# Minibinder design against a halobacterial twin-arginine translocation signal domain-containing protein

Target sequence: MDRRSFLGGMSCSAGIVLSGCMDFDNSDDWETVRNCTEETAIRVESVGTALEDWLESPETFDSSRFDRAADETLETLENCESDVRHHYDDIEDETIAPEDELDQYNGKEVVAILEELFATAREGRTAATAVVEASGEPEELDAEEEETVESVTEEYDDVLEEVEPLIPDNTDS

Starting binder sequence: PSPADEEAIRRRIRSQLNGKLFRAIRTRRKVWKGLRKARKAGDREAIARLSALFEEYTAYLDYLKFLLAQV

Computed backbone of the complex, before any changes:
């Protein structure tokens, strides 16, 4: 029996306790956090894959596809960042959590991961855009631009690995 | 099924496809890092093999994105 189940079973008094007990529908609040987390991870993945596509097949690369991935990242951050941060206190206190408990992370770690995801999405998108616009061609990257590409893709790998337990596992069972 | 039931089913399918996409992208990136290392080493056999894998995962990513657009 967890604290939320106990509170839900005890029936809250009107007024004051309603503020403290109104979080009986954990799945809706977490679902908002989870959906925004997934969407942001998809945007990180989209910019990363567009950057890799540019590097590997520059002759077929459409710069408008990269611009679209970059713009969609900003749009997702605009739609999601505030909504997720609104829930940070409840996540940190573990008042809301995934329906399947996350044994890997406590609430403070989840908040830290979400903050890192948003920062990585924003900063990685900015850095990737700067490289693509400055160079125009992958074969013309200078050493600093090469280091930026390696840093962006490494940061994307790191954050997406941390985020994976927060979004649905779809392994075929 | 009610509209709420249909949306719940759609959400679950979308979640499953996103998970597959997430893992496929990470796997392709691992292949890509290997491909860049193989190029630096001049390993022609590894380049050919990893280039083929990269293209295979690229096609799979596009397929998953197409399925997600249907949901």
């Amino acid at each position: 029996m967890d604290r939320r189940s106990f509170l839900g079973g005890m029936s809250c008094s009107a007024g004051i306790v309603l503020s403290g007990c109104m979080d009986f529908d954990n799945s809706d609040d977490w679902e908002t956090v989870r959906n925004c987390t997934e969407e942001t991870a998809i945007r990180v993945e989209s910019v990363g894959t567009a950057l890799e596509d540019w590097l590997e097949s520059p002759e077929t690369f459409d710069s408008s596809r990269f611009d679209r991935a970059a713009d969609e990242t900003l749009e997702t951050l605009e739609n999601c960042e505030s909504d997720v941060r609104h829930h940070y206190d409840d996540i940190e206190d573990e008042t809301i959590a995934p329906e399947d408990e996350l044994d890997q992370y406590n609430g403070k770690e989840v908040v830290a991961i979400l903050e890192e995801l948003f920062a990585t999405a924003r900063e990685g998108r900015t850095a990737a855009t700067a490289v693509v616009e400055a160079s125009g061609e992958p074969e013309e990257l200078d050493a600093e631009e090469e280091e930026t590409v390696e840093s962006v893709t490494e940061e994307y790998d790191d954050v997406l690995e941390e985020v994976e337990p927060l979004i649905p596992d779809n392994t075929d069972s | 099924p009610s509209p709420a039931d249909e949306e719940a089913i759609r959400r679950r399918i979308r979640s499953q496809l996103n998970g597959k996409l997430f893992r496929a992208i990470r796997t392709r990136r691992k292949v890509w890092k290997g491909l860049r290392k193989a190029r630096k080493a001049g390993d022609r056999e590894a380049i050919a093999r990893l280039s083929a894998l990269f293209e295979e995962y690229t096609a799979y990513l596009d397929y998953l994105k197409f399925l997600l657009a249907q949901v």

The site was a strongly acidic, mostly helical surface, with target Glu45, Glu52 and Glu56 along one stretch, Glu150, Asp157 and Glu164 along another, and a loop around Asn170 at one end. The 71-residue binder met it mainly through its first helix.

All structures and effects on binding described here were computed, not measured. Each mutant was built on and compared with the baseline, the best design up to that point. Swapped residues are always the binder's.

## 1. Phe22His, Arg28Met

Phe22 lay against target Glu45, Leu160, Glu164 and Ile167, while Arg28 contacted target Thr49 and formed salt bridges with Glu52 and Asp53. The pair was predicted to impair binding severely. No reliable pose emerged, perhaps because a hydrophobic anchor and a charged one were removed together.

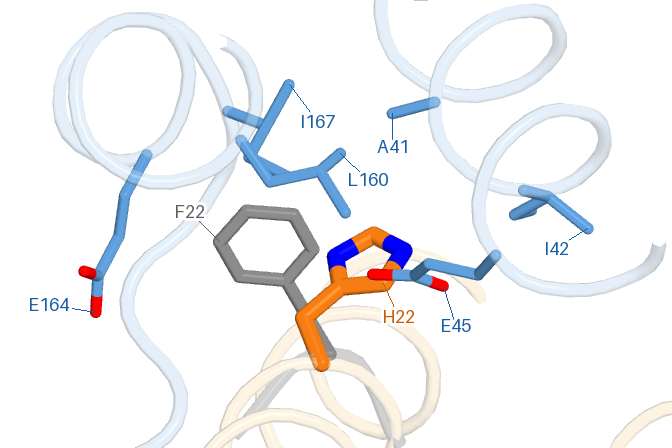
Phe22His overlaid on the baseline pose near target Glu45, Leu160 and Ile167, with the old side chain gray, the new one orange and target residues blue. The close-ups each come from a single predicted structure, whose polar contacts are dashed; only those that persist from model to model count as bonds in the text.

## 2. Leu17Lys, Lys20Val

Leu17 had no stable target contact, and Lys20 only grazed target Asn170. These swaps were predicted to impair binding. Neither new residue engaged the target, and binder Arg23 lost contact with target Thr171, suggesting an indirect effect.

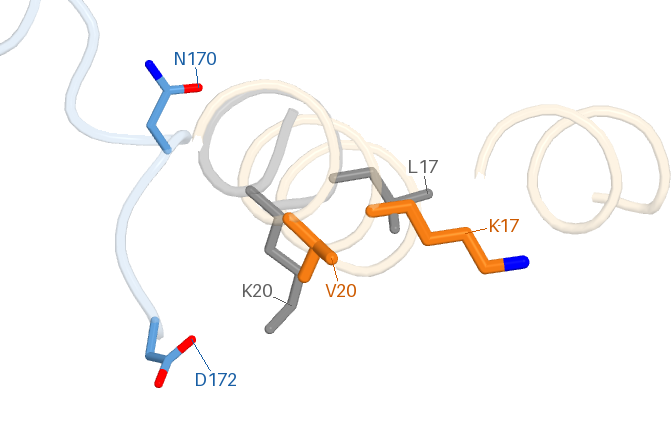
Lys20Val and Leu17Lys, with target Asn170 and Asp172.

## 3. Lys20Arg, Leu21Tyr, Arg28Leu

Lys20 brushed target Asn170, Leu21 made no lasting contact, and Arg28 paired with target Glu52 and Asp53. Predicted binding was greatly impaired, and the binder could not be placed with confidence. Leucine cannot form salt bridges, which made position 28 the likeliest cause.

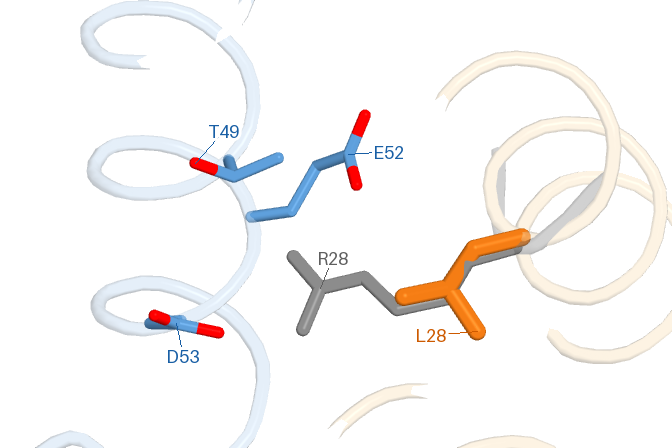
Arg28Leu overlaid on the baseline pose, with target Thr49, Glu52 and Asp53.

## 4. Gly19Trp, Leu61Lys

Gly19 sat at the edge of target Asn170, and Leu61, in the second helix, at the edge of target Thr49. The mutant was predicted to impair binding heavily, and its pose was uncertain. Tryptophan may have crowded the target loop, or lysine may have disturbed packing between the binder's helices.

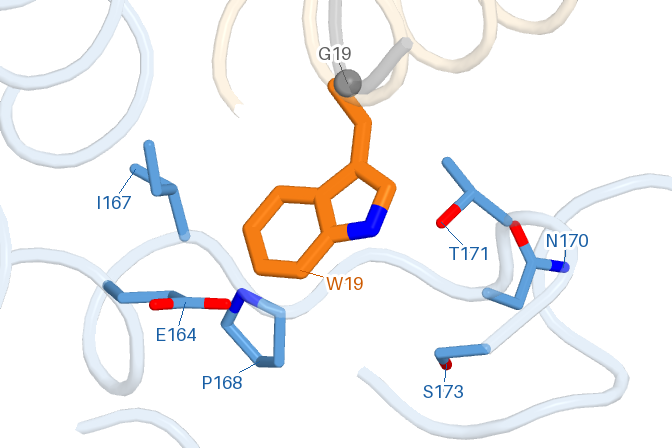
Gly19Trp, with target Ile167, Pro168 and Asn170.

## 5. Lys20Asn, Arg28Leu, Lys33Arg

Lys20 lay near target Asn170, Arg28 bridged target Glu52 and Asp53, and Lys33 paired with target Asp157. The model predicted strongly impaired binding and gave no dependable pose. Removal of Arg28, shared with mutants 1 and 3, was again the leading suspect.

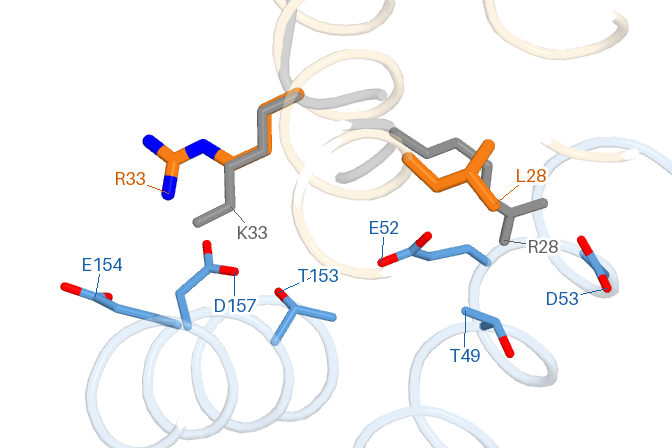
Lys33Arg and Arg28Leu overlaid on the baseline pose, with target Glu52, Asp53 and Asp157.

## 6. Gly19Ala, Leu61Val

Gly19 and Leu61 made only glancing contact with target Asn170 and Thr49, respectively. Together the swaps were predicted to impair binding sharply, leaving no credible pose. Those faint contacts did not explain the loss. Position 19 may have had no room for a side chain, or the fold may have needed Leu61.

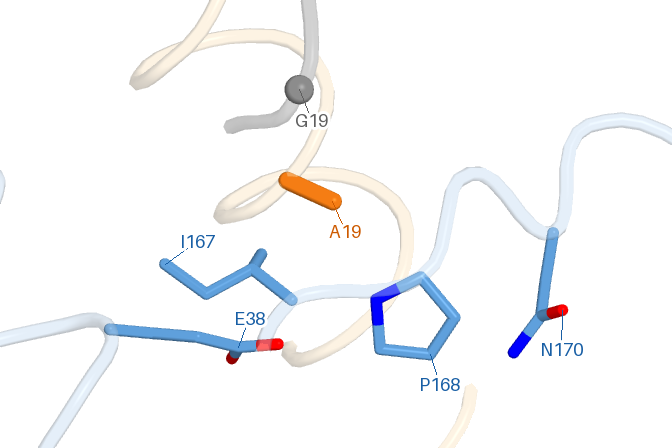
Gly19Ala, with target Ile167, Pro168 and Asn170.

## 7. Ser15Met, Leu17Asp, Lys20Arg

Ser15 skimmed target Arg34, Glu38, Pro168 and Asn170. Leu17 had no steady partner, and Lys20 just reached target Asn170. This combination was predicted to impair binding. Met15 still grazed Asn170, but Asp17 and Arg20 found no partners, and binder Arg23 left target Thr171. The cause was unclear from such small changes.

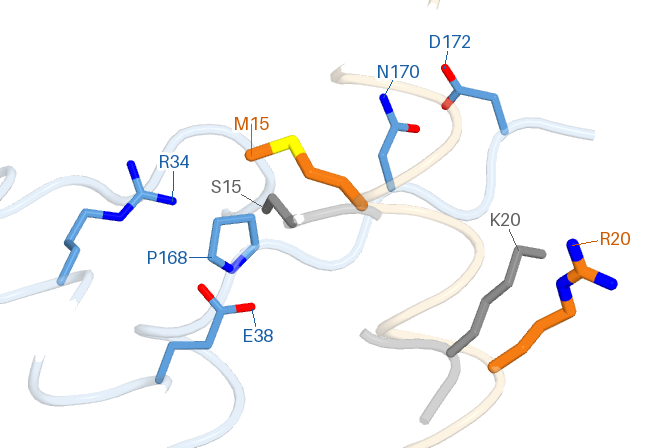
Ser15Met and Lys20Arg, with target Glu38, Pro168 and Asn170.

## 8. Arg11Glu, Arg23Leu

Arg11 lightly touched target Glu31, and Arg23 rested on target Thr171. Binding was predicted to be impaired. Neither replacement kept a stable contact, and the reduced positive charge probably suited the acidic target less well.

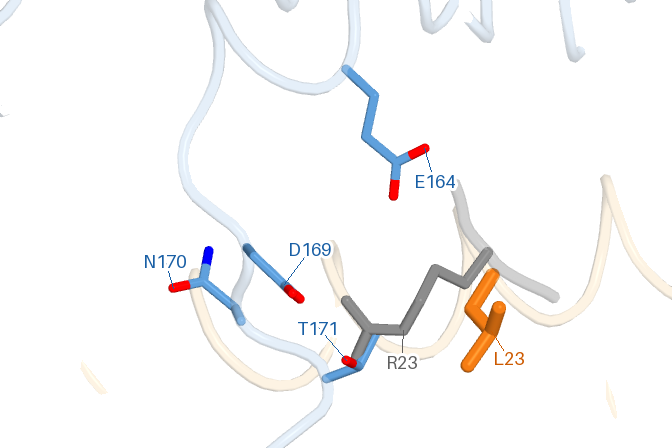
Arg23Leu, with target Glu164, Asp169 and Thr171.

## 9. Lys20Ala, Trp32Arg

Lys20 was marginal to target Asn170, whereas Trp32 pressed against target Glu52, Leu55, Glu56 and Thr153 and hydrogen-bonded to Glu56. The swaps were predicted to impair binding drastically, and no clear pose was found. Earlier mutants had kept a pose without Lys20, so the likelier cause was arginine failing to replace the broad aromatic ring.

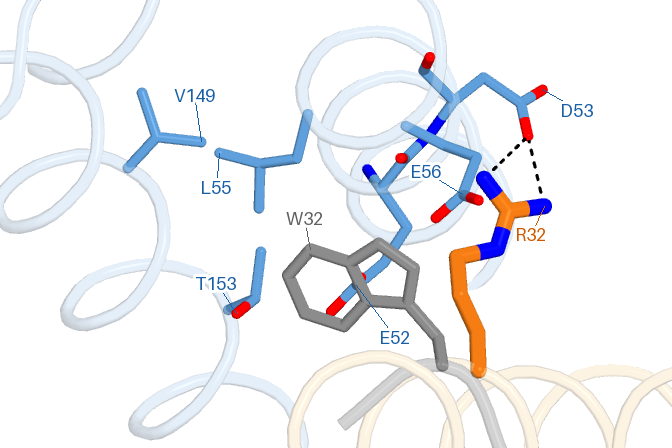
Trp32Arg, with target Glu52, Leu55, Glu56 and Thr153.

## 10. Leu21Ile, Leu35Asp, Glu55Asp

Leu35 grazed target Glu56, while binder Leu21 and Glu55 had no persistent contacts. The prediction was for severely impaired binding, without a trustworthy pose. Asp35 may have been repelled by target Glu56, and two new aspartates may have destabilized the binder's helices.

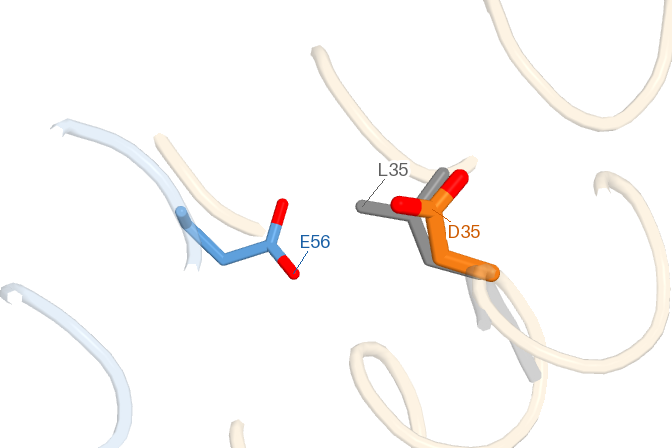
Leu35Asp overlaid on the baseline pose, with target Glu56.

## 11. Ile25Gly, Lys33Arg

Ile25 lay on target Glu45 and Thr49, and Lys33 formed a salt bridge with target Asp157. The mutant was predicted to improve binding and became the baseline.

Arg33 now formed salt bridges with target Glu150 and Glu154 and a hydrogen bond to Thr153, while Gly25 only skimmed Glu45. Binder Lys30 picked up target Asp157 as Arg29 released it, and binder Arg26 gained target Leu160. Binder Arg23 lost target Thr171, so that contact appeared dispensable. Arginine's broad charged tip can serve several partners, and glycine may have let the helix settle closer, though the two effects were not separated.

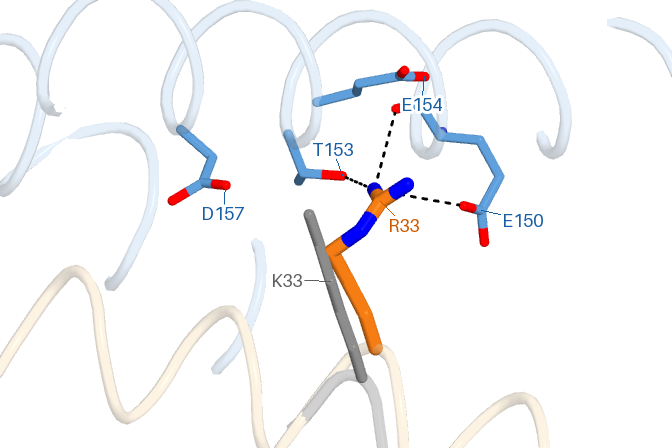
Lys33Arg, with target Glu150, Thr153, Glu154 and Asp157.

## 12. Arg29Glu, Arg33Lys

Arg29 bridged target Glu45 and Glu52 and lay against Gly48 and Thr153, while Arg33 held target Glu150, Thr153 and Glu154. The pair was predicted to impair binding greatly.

The pose shifted, with Glu29 on target Thr49 and close to the like-charged Glu52, and Lys33 back on target Asp157. Binder Arg26 lost its bridge to target Glu164, and binder Arg28 left target Thr49. New hydrogen bonds from binder Ser15 and Arg23 did not compensate. Charge reversal at position 29 was the probable driver.

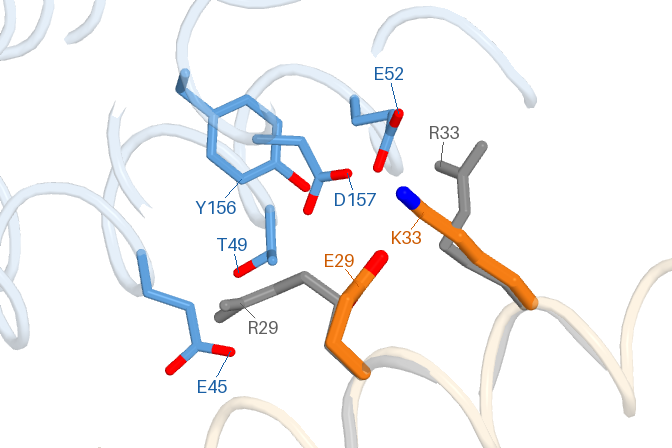
Arg29Glu and Arg33Lys, with the old binder overlaid on the new pose, near target Glu45, Glu52 and Asp157.

## 13. Gly19Leu, Arg33Glu, Phe54Leu

Gly19 bordered target Ile167 and Pro168, Arg33 paired with target Glu150 and Glu154, and Phe54 covered target Glu56. Predicted binding was heavily impaired, with the pose unresolved. Glu33 would have faced two acids, and Leu19 may have crowded the loop.

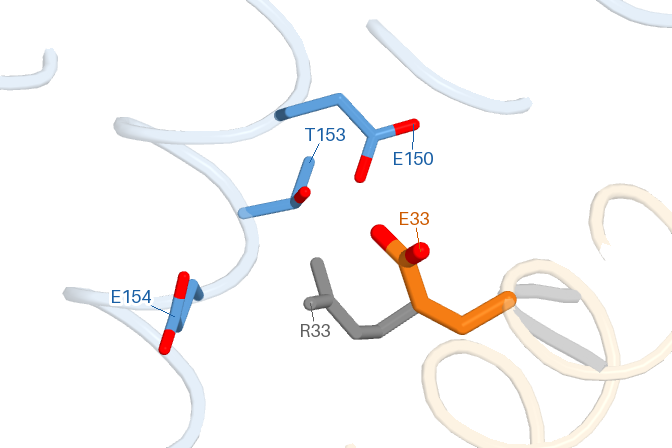
Arg33Glu overlaid on the baseline pose, with target Glu150, Thr153 and Glu154.

## 14. Leu21Tyr, Trp32Phe, Lys65Glu

In this baseline Leu21 touched target Ile42, and Trp32 lay against target Glu52, Leu55, Glu56 and Thr153. Binder Lys65 sat near the like-charged target Arg65. The three swaps were predicted to improve binding, and all were carried forward.

Tyr21 contacted target Ile42 and Glu45 and hydrogen-bonded to Thr49. Phe32 kept all four packing partners but lost the hydrogen bond to Glu56, and binder Glu65 formed a salt bridge with target Arg65. Binder Arg29 reached target Tyr156, and binder Arg33 traded target Glu150 for Asp157. Relieved repulsion and the tyrosine's added contacts plausibly both helped. Leu21Tyr had also appeared in mutant 3, but there Arg28 was missing and Ile25 was still present.

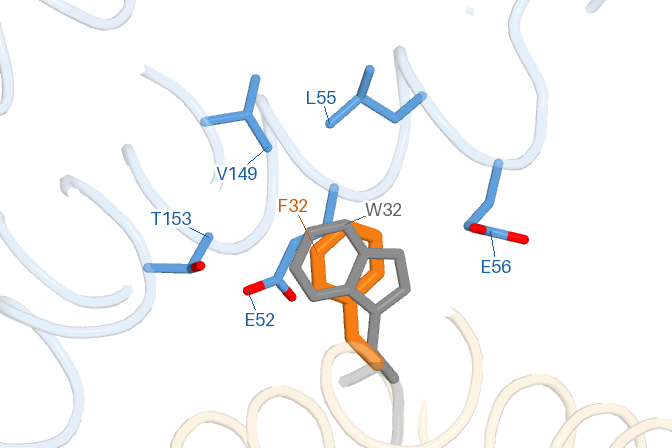
Trp32Phe, with target Glu52, Leu55, Glu56 and Thr153.

## 15. Arg23Tyr, Phe54Lys

Arg23 now paired with target Asp169, and Phe54 rested on target Glu52 and Glu56. These swaps were predicted to impair binding strongly, and no reliable pose remained. A salt bridge was removed, and lysine, despite its complementary charge, probably could not replace the ring's packing.

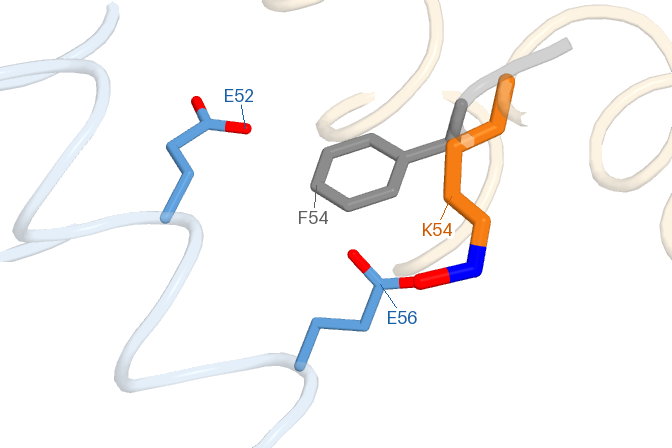
Phe54Lys, with target Glu52 and Glu56.

## 16. Arg26His, Arg29Phe, Arg33Tyr

Arg26 formed a salt bridge with target Glu164, Arg29 with target Glu45 and Glu52, and Arg33 with target Asp157. Replacing all three was predicted to impair binding severely, with no convincing placement. The largely neutral rings presumably could not satisfy these acids.

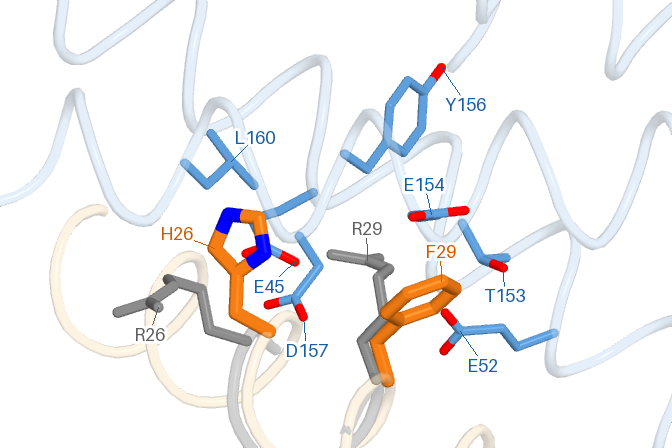
Arg29Phe and Arg26His overlaid on the baseline pose, with target Glu45, Glu52, Asp157 and Leu160.

## 17. Phe22Leu, Gly25Leu, Leu61Met

Phe22 nestled against target Ala41, Leu160, Glu164 and Ile167. Gly25 skimmed target Glu45 and Thr49, and Leu61 skimmed Thr49. The model predicted greatly impaired binding and offered no firm pose. Leucine may have underfilled the hydrophobic patch at position 22 while crowding the tyrosine from position 25.

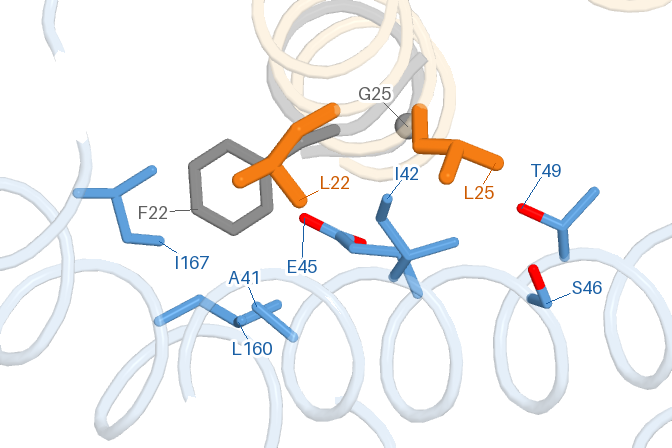
Phe22Leu and Gly25Leu, with target Ala41, Glu45, Thr49, Leu160 and Ile167.

## The final design

Mutant 14 was the best overall, carrying Leu21Tyr, Ile25Gly, Trp32Phe, Lys33Arg and Lys65Glu. It was predicted to improve binding greatly over the start, with a confidently modelled interface.

Final binder sequence: PSPADEEAIRRRIRSQLNGKYFRAGRTRRKVFRGLRKARKAGDREAIARLSALFEEYTAYLDYLEFLLAQV

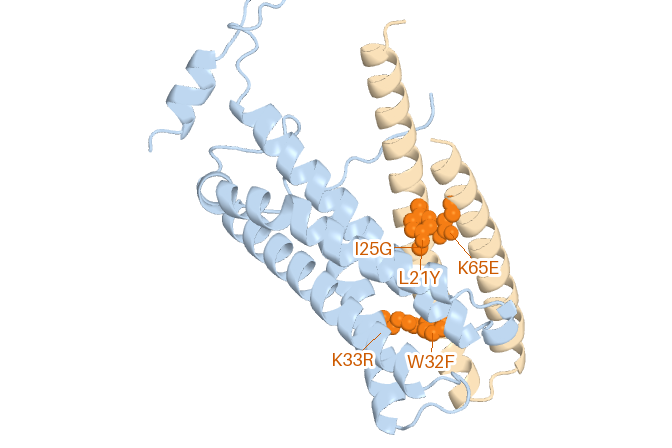
The final complex, with the target pale blue, the binder pale orange and side chains that differ from the start as orange spheres.

## What the target wants from a binder

Every mutant combined swaps, so preferences at single positions remained inferences. The predictions favored a positively charged helix face, with binder Arg26, Arg28, Arg29 and Arg33 meeting the target's acids, supported by Arg23, Lys30, Arg36, Arg39 and Lys40. Binder position 65 was the exception, where glutamate complemented target Arg65.

They also favored aromatic packing, with binder Phe22 on target Leu160 and Ile167, Phe32 by target Leu55, Phe54 over target Glu52 and Glu56, and Tyr21 reaching target Thr49. Glycine appeared to suit binder positions 19 and 25.

The changes to avoid, by these predictions, were removing the central arginines, placing acids at binder positions 29, 33 or 35, and trading the aromatic anchors for charged or aliphatic side chains. Mutants that replaced binder Gly19 or Leu61 also fared poorly, although both residues made little direct contact.